User: The target is the HIT domain-containing protein from the Parcubacteria group.

Target sequence: MKNAKMRKDNARTPEQLARMRHLGKSIGCFFCNSNYLKVGASSAIRDGRHWYVKRNDYPYQGSVHHYLIASKKHIAKITNVSAPAWKELLETVRWIERKFKIRGESIFVRSGDMRYTGATLDHLHFHFLVGGLKKKTGTLEDNILVTLGHKSNQRPRS

Starting minibinder sequence: SEEIFKTEVYKYFLELYMAQMAANAGRELTEEEKARTEKNFKEIFKGIYEQNRDLIEKFEAEQ

Predicted complex (target, then binder):
């Protein structure tokens, strides 16, 4: 019975990974975890009833502002956002604009099945992103680029 | 203590945290950013360990 694979040399076995994933579900995701909200310089800048706002610790290159607006409850789809939570989201966006004197932003979210969205976590969070002013002679290299989802090889159906 | 950062549970959750931080950044993190991320995660993990001590210690004992 040679169960002693060299642990220092290797990735986890399928069985070990399954045990880790189960433990992870019991502990909960990082956006659910209150320690994520309190630790270091990345404390939440707004802690609402339904949403919290954090700075992105590693904002997209070229951005001036990049905030994450995460649901307090673990929900994965925007269609599961309650009416009161939806109203608070609008007020949260308004608050960010006023606090930081923002005149224009891009807001996006990856919602639902991660196999389609390219998200790495199924806890709903909006990106609030502000770049620079448009240049008169700007090219695509002047844009902040965001990848969303995966290309399909299938032709569009008619 | 420093021993909690040597556990297999710590290593696994650090990997998950790093992946999430890279996803939030939309790119690979630099080595400097990874070091800063691990420093921050150690503070988070102290709280996770304290809140889940029995689960984590049972897991480690069953290794």
């Amino acid at each position: 019975m040679k169960n002693a694979k060299m642990r220092k040399d290797n990735a986890r076995t399928p069985e070990q990974l399954a045990r880790m994933r189960h433990l992870g579900k019991s502990i909960g995701c990082f956006f659910c975890n209150s320690n994520y909200l309190k630790v270091g310089a990345s404390s939440a800048i707004r802690d609402g009833r339904h949403w919290y706002v954090k700075r992105n610790d590693y904002p997209y290159q070229g951005s001036v502002h990049h905030y994450l607006i995460a649901s307090k409850k673990h929900i994965a789809k925007i269609t599961n956002v309650s009416a009161p939570a939806w109203k608070e989201l609008l007020e949260t966006v308004r608050w960010i604009e006023r606090k930081f004197k923002i005149r224009g932003e891009s807001i996006f979210v990856r919602s639902g099945d991660m196999r389609y969205t390219g998200a790495t976590l199924d806890h709903l969070h909006f990106h609030f992103l502000v770049g620079g002013l448009k240049k008169k002679t700007g090219t695509l290299e002047d844009n902040i680029l965001v990848t969303l989802g995966h290309k399909s090889n299938q032709r569009p159906r008619s | 203590s420093e021993e909690i950062f040597k556990t297999e549970v710590y290593k696994y959750f650090l990997e998950l945290y790093m992946a999430q931080m890279a996803a939030n950044a939309g790119r690979e993190l630099t080595e400097e950013e990874k070091a800063r991320t691990e420093k921050n995660f150690k503070e988070i993990f102290k709280g996770i360990y304290e809140q889940n001590r029995d689960l984590i210690e049972k897991f480690e004992a069953e290794q």

All structures and binding outcomes here are computed, not measured.

What happens in the first step, with binder replacements T37V and I44Y?

Reply: The pair is disfavored by the calculation, so the starting design remains the parent sequence. Binder V37 still touches target Y58 but lacks the hydroxyl that hydrogen-bonded to it. Binder Y44 meets target F30 and N33, leaving isoleucine's place against N35, Y36 and V39. Either change could be responsible.

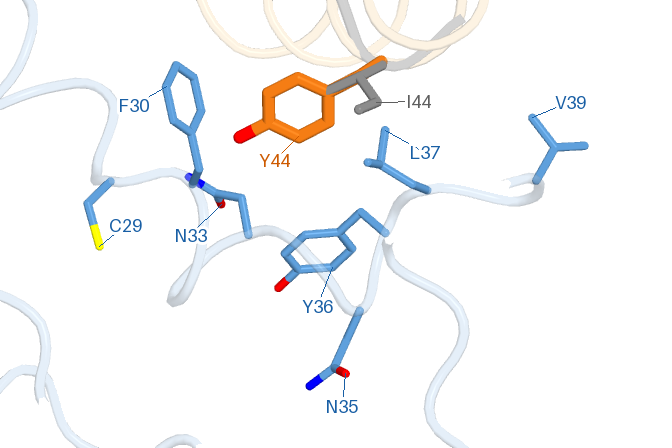
Binder I44Y near target F30, N33, Y36 and V39, with the old side chain gray, the new one orange and target residues blue. Only one of the repeated predictions is pictured each time, with dashes for its possible hydrogen bonds; some don't hold up in repeat predictions, and the text doesn't count them.

User: What about Q20T with N24D?

Reply: The calculation favors them, and both enter the parent sequence. Binder T20 keeps glutamine's contacts with target T120 and L121, adds a backbone hydrogen bond with T120, and reaches F30 and F31. Binder D24 retains the backbone bond with target N56, now resting against L68 and hydrogen-bonding to H125 and H127. A carboxylate plausibly suits these histidines, though the replacements cannot be credited separately.

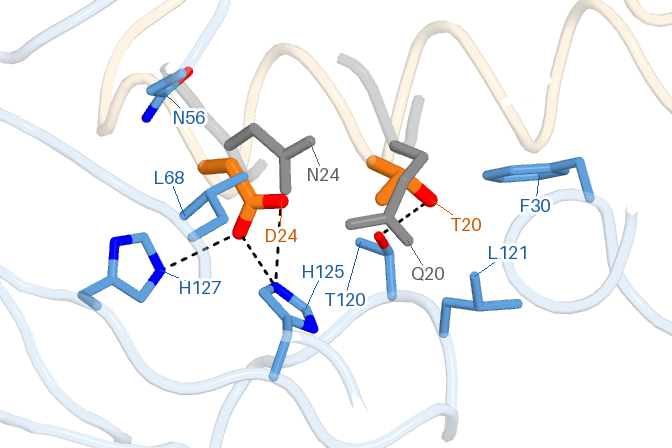
Binder Q20T and N24D with target F30, T120, H125 and H127.

User: How does A25K fare?

Reply: It is strongly disfavored and is dropped. Lysine touches target Y58 as alanine did, but neighboring binder D24 loses its bonds with target N56 and H127, gaining a backbone bond with Y60. Binder T20 also leaves target F30. The longer side chain seems to displace its neighbors.

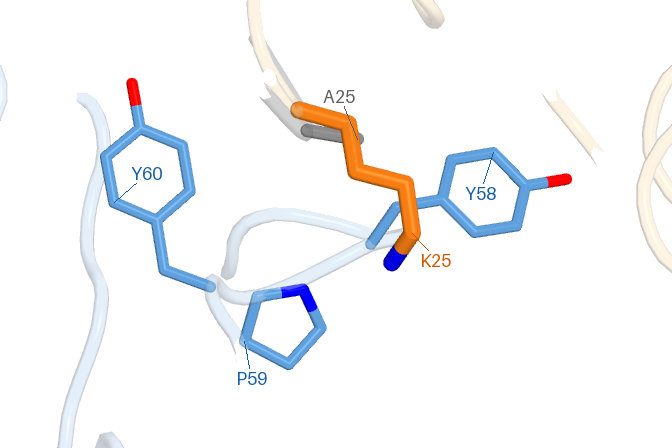
Binder A25K beside target Y58, P59 and Y60.

User: And A23N?

Reply: This replacement is favored and joins the parent sequence. Alanine only grazed target T120, whereas asparagine settles against it and hydrogen-bonds to target R110 and the G118 backbone. The amide appears to use polar partners that a methyl group cannot, outweighing the lost contact between binder T20 and target F31.

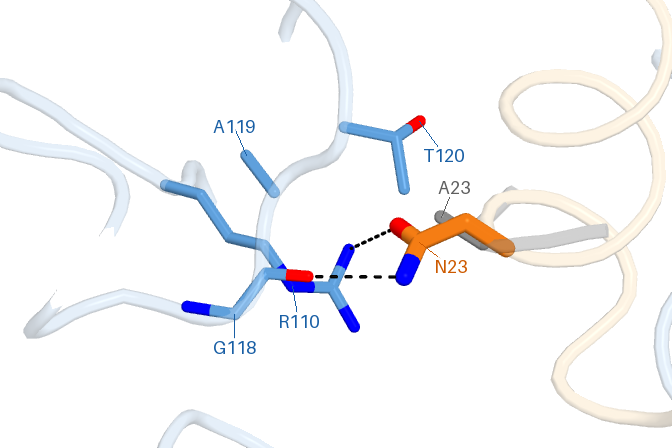
Binder A23N with target R110, G118 and T120.

User: What do E33F and I48L do together?

Reply: They are disfavored, and neither is kept. Binder F33 lies against target D57 and Y58, but the backbone bond that E33 made with Y58 disappears, and binder M21 and T37 lose their interactions with that tyrosine. Binder L48 touches target N33 just as isoleucine did, so the disturbance around Y58 is the likelier cause.

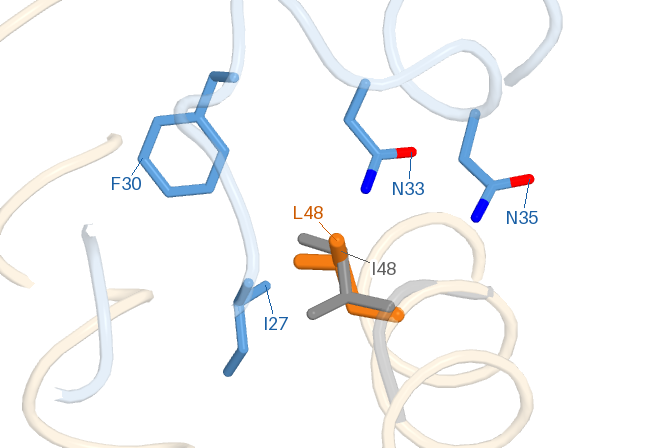
Binder I48L near target I27, F30, N33 and N35.

User: Suppose the step is M18V with T20E.

Reply: The calculation disfavors it. Binder position 18 has no lasting target contact with either side chain. Binder E20 gains hydrogen bonds to target H125 and the L121 backbone but loses the backbone bond with T120, while binder D24 stops nestling against H125. A second carboxylate may crowd or repel D24.

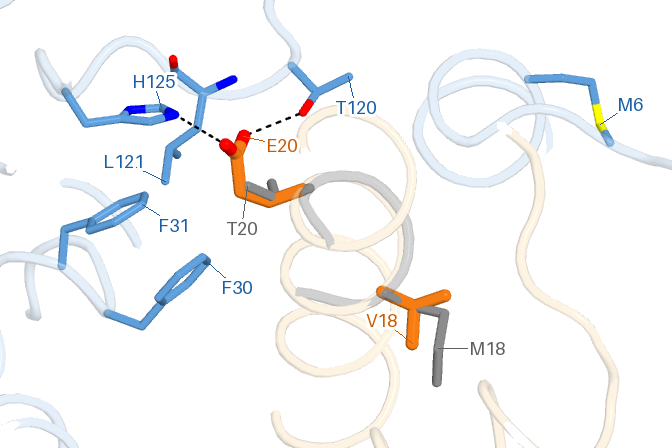
Binder T20E and M18V with target F30, T120, L121 and H125.

User: What about R27P and F41Y?

Reply: This pair is disfavored too. The binder's loop loses R27's faint contact with target Y58, while Y41, like phenylalanine, only skims target F30. Binder N23 loses its bond to target R110, and D24 its fit against target H125. Proline's restricted backbone might shift the end of the adjacent helix, though its effect is not isolated.

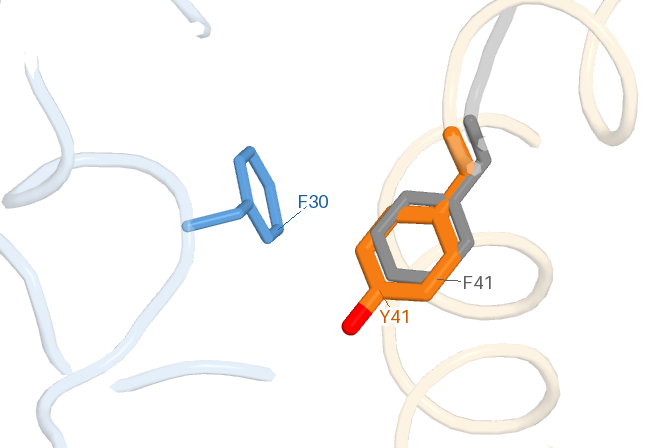
Binder F41Y beside target F30.

User: And T20E paired with N23S?

Reply: The combination is disfavored, so binder T20 and N23 stay. Serine still touches target T120 but lacks asparagine's bonds to R110 and G118, probably because it is too short. Binder E20 again bonds to target H125 as binder D24 loses its close fit there. A new hydrogen bond need not repay disrupted ones.

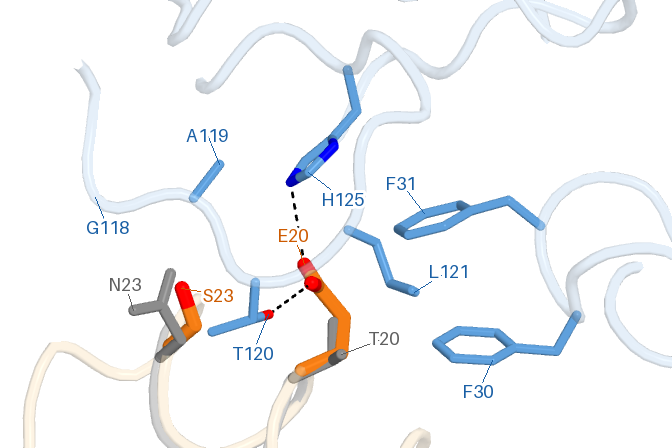
Binder T20E and N23S near target G118, T120, L121 and H125.

User: How do Y17L and E62S compare with the parent sequence?

Reply: They come out disfavored. Binder L17 keeps target F30 but trades Y36 for V39, and binder S62 cannot reproduce glutamate's salt bridge with target R19. Binder N23 and Q51 also lose hydrogen bonds to target R110 and N33, respectively. The missing ring, the missing charge or both could matter.

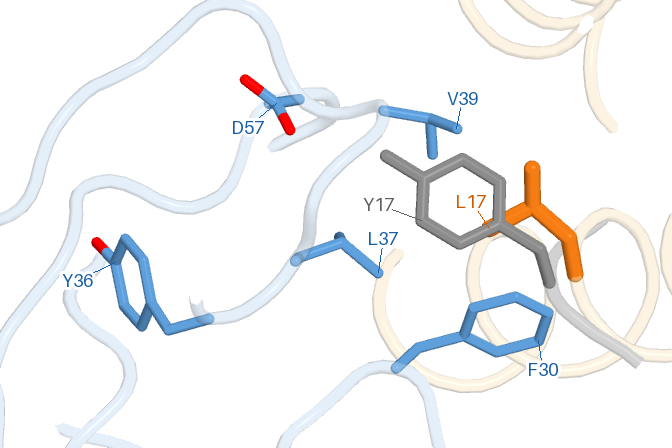
Binder Y17L with target F30, Y36 and V39.

User: What does L16R do alone?

Reply: It is disfavored by the calculation. Leucine rests against target L121, whereas arginine gives up that contact and merely brushes F30. Lost nonpolar contact is a reasonable explanation, and positive charge may also be unwelcome here.

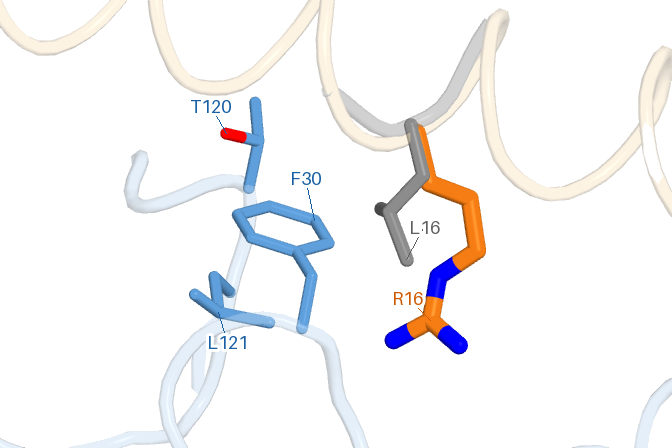
Binder L16R near target F30, T120 and L121.

User: What about Y17I with R27A?

Reply: The calculation strongly disfavors this step. Binder I17 touches target Y36 and V39 but leaves F30, as does binder T20. Binder A27 has no sustained target contact. New hydrogen bonds form elsewhere, including one from binder D24 to target Y36, yet apparently do not compensate. Uncovering F30 may be costly, though the loop replacement could contribute.

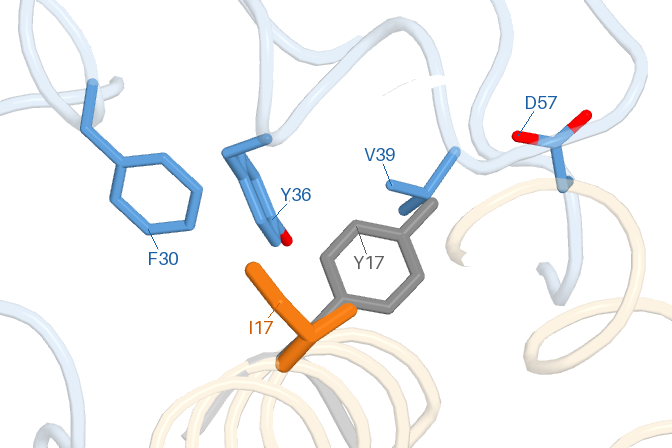
Binder Y17I with target F30, Y36 and V39.

User: And R27G with Q51N?

Reply: Together they are disfavored. Binder N51, a methylene shorter than glutamine, loses the hydrogen bond to target N33. Binder G27 gives up a glancing contact with target Y58 and may loosen the loop. Each replacement of binder R27 comes with another change, so its own importance remains uncertain.

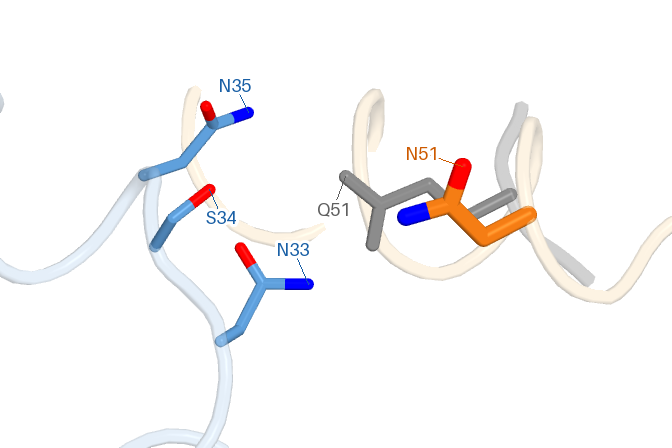
Binder Q51N near target N33, S34 and N35.

User: How is N52Q judged?

Reply: It is heavily disfavored. Both amides lie against target I27, while target F30 loses binder T20 and gains binder F13 and F41. That suggests a rearrangement, but the contacts do not explain so large an effect.

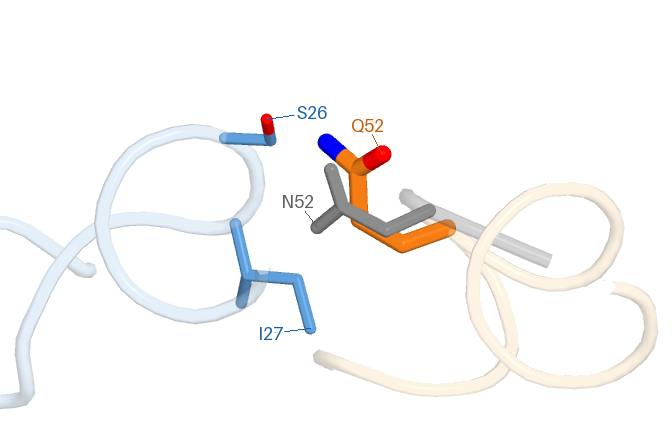
Binder N52Q beside target S26 and I27.

User: What does K11R change?

Reply: The calculation is essentially indifferent, and lysine stays. Either side chain only grazes target R12, with arginine also skimming N10. Binder T20 regains target F31 without evident benefit. Keeping the same charge at the rim seems to matter little.

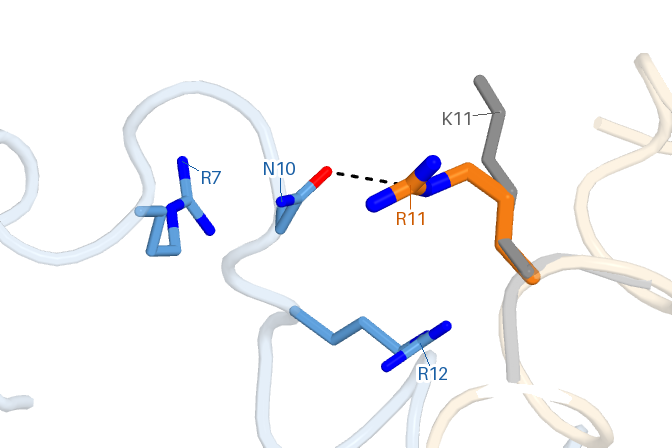
Binder K11R near target R7, N10 and R12.

User: And E8D?

Reply: It is neither favored nor disfavored, so the parent sequence keeps E8. Both acids make only marginal contact with target R12 and M20, leaving the shorter one apparently little to gain or lose.

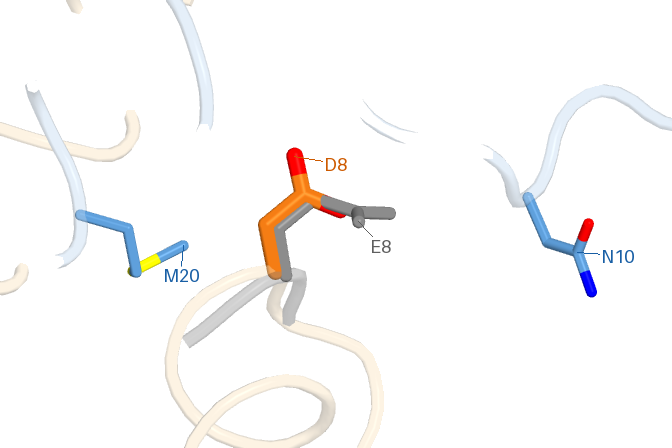
Binder E8D with target N10 and M20.

User: What happens with F13S?

Reply: The outcome is about unchanged, and serine is not adopted. The binder's phenyl ring lies against target G24 and I27, while serine scarcely reaches G28. The ring's contacts thus seem to contribute less than its size suggests.

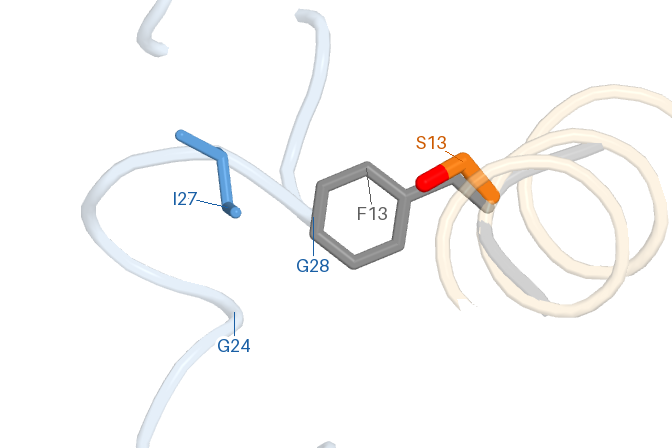
Binder F13S near target G24, I27 and G28.

User: How about A19K and G47T?

Reply: They are strongly disfavored. Binder K19 retains alanine's contact with target T120, and T47 turns a faint contact with target N35 into a close, hydrogen-bonded one. Binder Q51, however, loses its bond to target N33. Added bulk might strain the fit, but the contacts leave the size of the penalty unexplained.

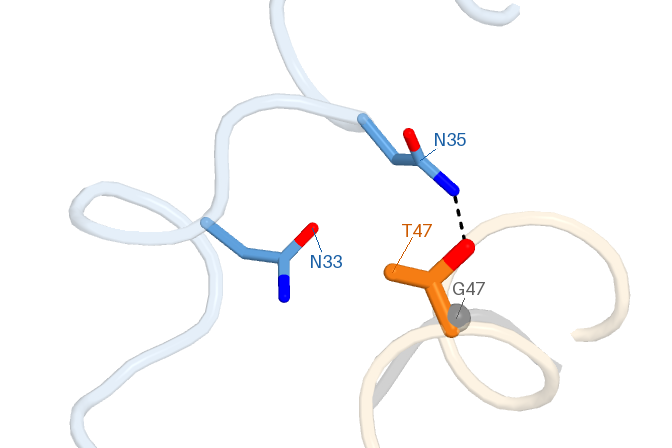
Binder G47T beside target N33 and N35.

User: What about L16E with L55E?

Reply: This step is favored by the calculation, and both replacements enter the parent sequence. Binder E16 preserves the contact with target L121 that arginine lost. Where binder L55 only brushed target L23 and S26, E55 lies along L23 and I27 and hydrogen-bonds to S26. Glutamate's methylenes can cover nonpolar surface while its tip accepts a bond, making position 55 a plausible, unproven source of the gain.

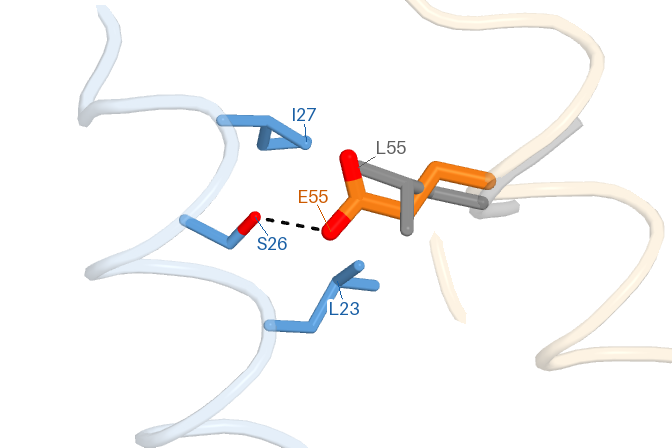
Binder L55E with target L23, S26 and I27.

User: And I44K?

Reply: It is disfavored by a wide margin, so isoleucine stays. Lysine still touches target Y36 and bonds to its backbone, but leaves V39. Farther away, binder E16 loses target L121, binder T20 its backbone bond with target T120, and binder N23 its bond to target R110. As Y44 also left V39 in a disfavored step, a compact nonpolar side chain probably fits this patch better.

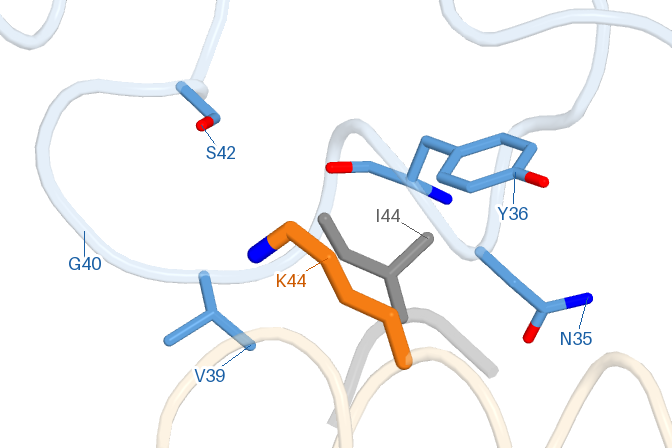
Binder I44K near target N35, Y36 and V39.

User: Which design comes out best, and what does this target want from a binder?

Reply: The best design carries L16E, Q20T, A23N, N24D and L55E. It is strongly favored over the start, and its interface is predicted with confidence.

Final sequence: SEEIFKTEVYKYFLEEYMATMANDAGRELTEEEKARTEKNFKEIFKGIYEQNRDEIEKFEAEQ

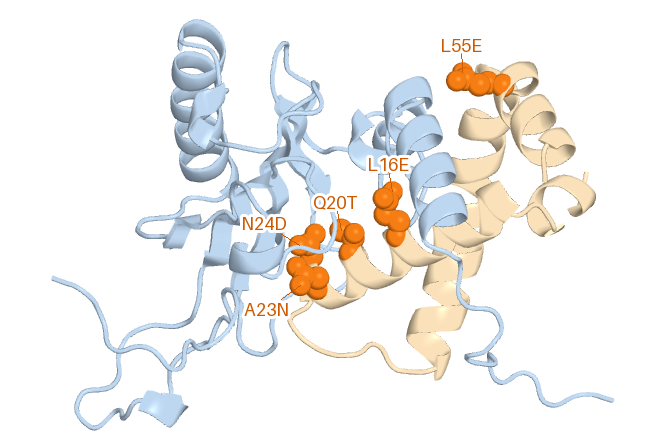
The whole final complex, with the target pale blue, the binder pale orange and side chains that differ from the start as orange spheres.

On the binder's second helix, the predictions favor a cluster of short polar side chains: T20 between target F30 and T120, N23 bonding to target R110 and G118, and D24 facing target H125 and H127. Only N23's benefit is shown in isolation. Nearby, they favor a small residue at binder 25, a side chain at 16 that reaches target L121, and probably an aromatic Y17 against target F30 and Y36.

On the third helix, they favor nonpolar I44 against target Y36 and V39, and asparagine over glutamine at 52. Paired replacements lend more tentative support to binder E33 and T37 at target Y58, binder Q51 at target N33, binder E55 at target S26, and binder E62 at target R19. Binder positions 8, 11 and 13 tolerate the replacements tried.

The predictions argue against lysine at binder 25 or 44, arginine at 16 and probably glutamate at 20. More broadly, they disfavor longer side chains that gain a local contact while unsettling the hydrogen bonds of binder T20, N23 and D24.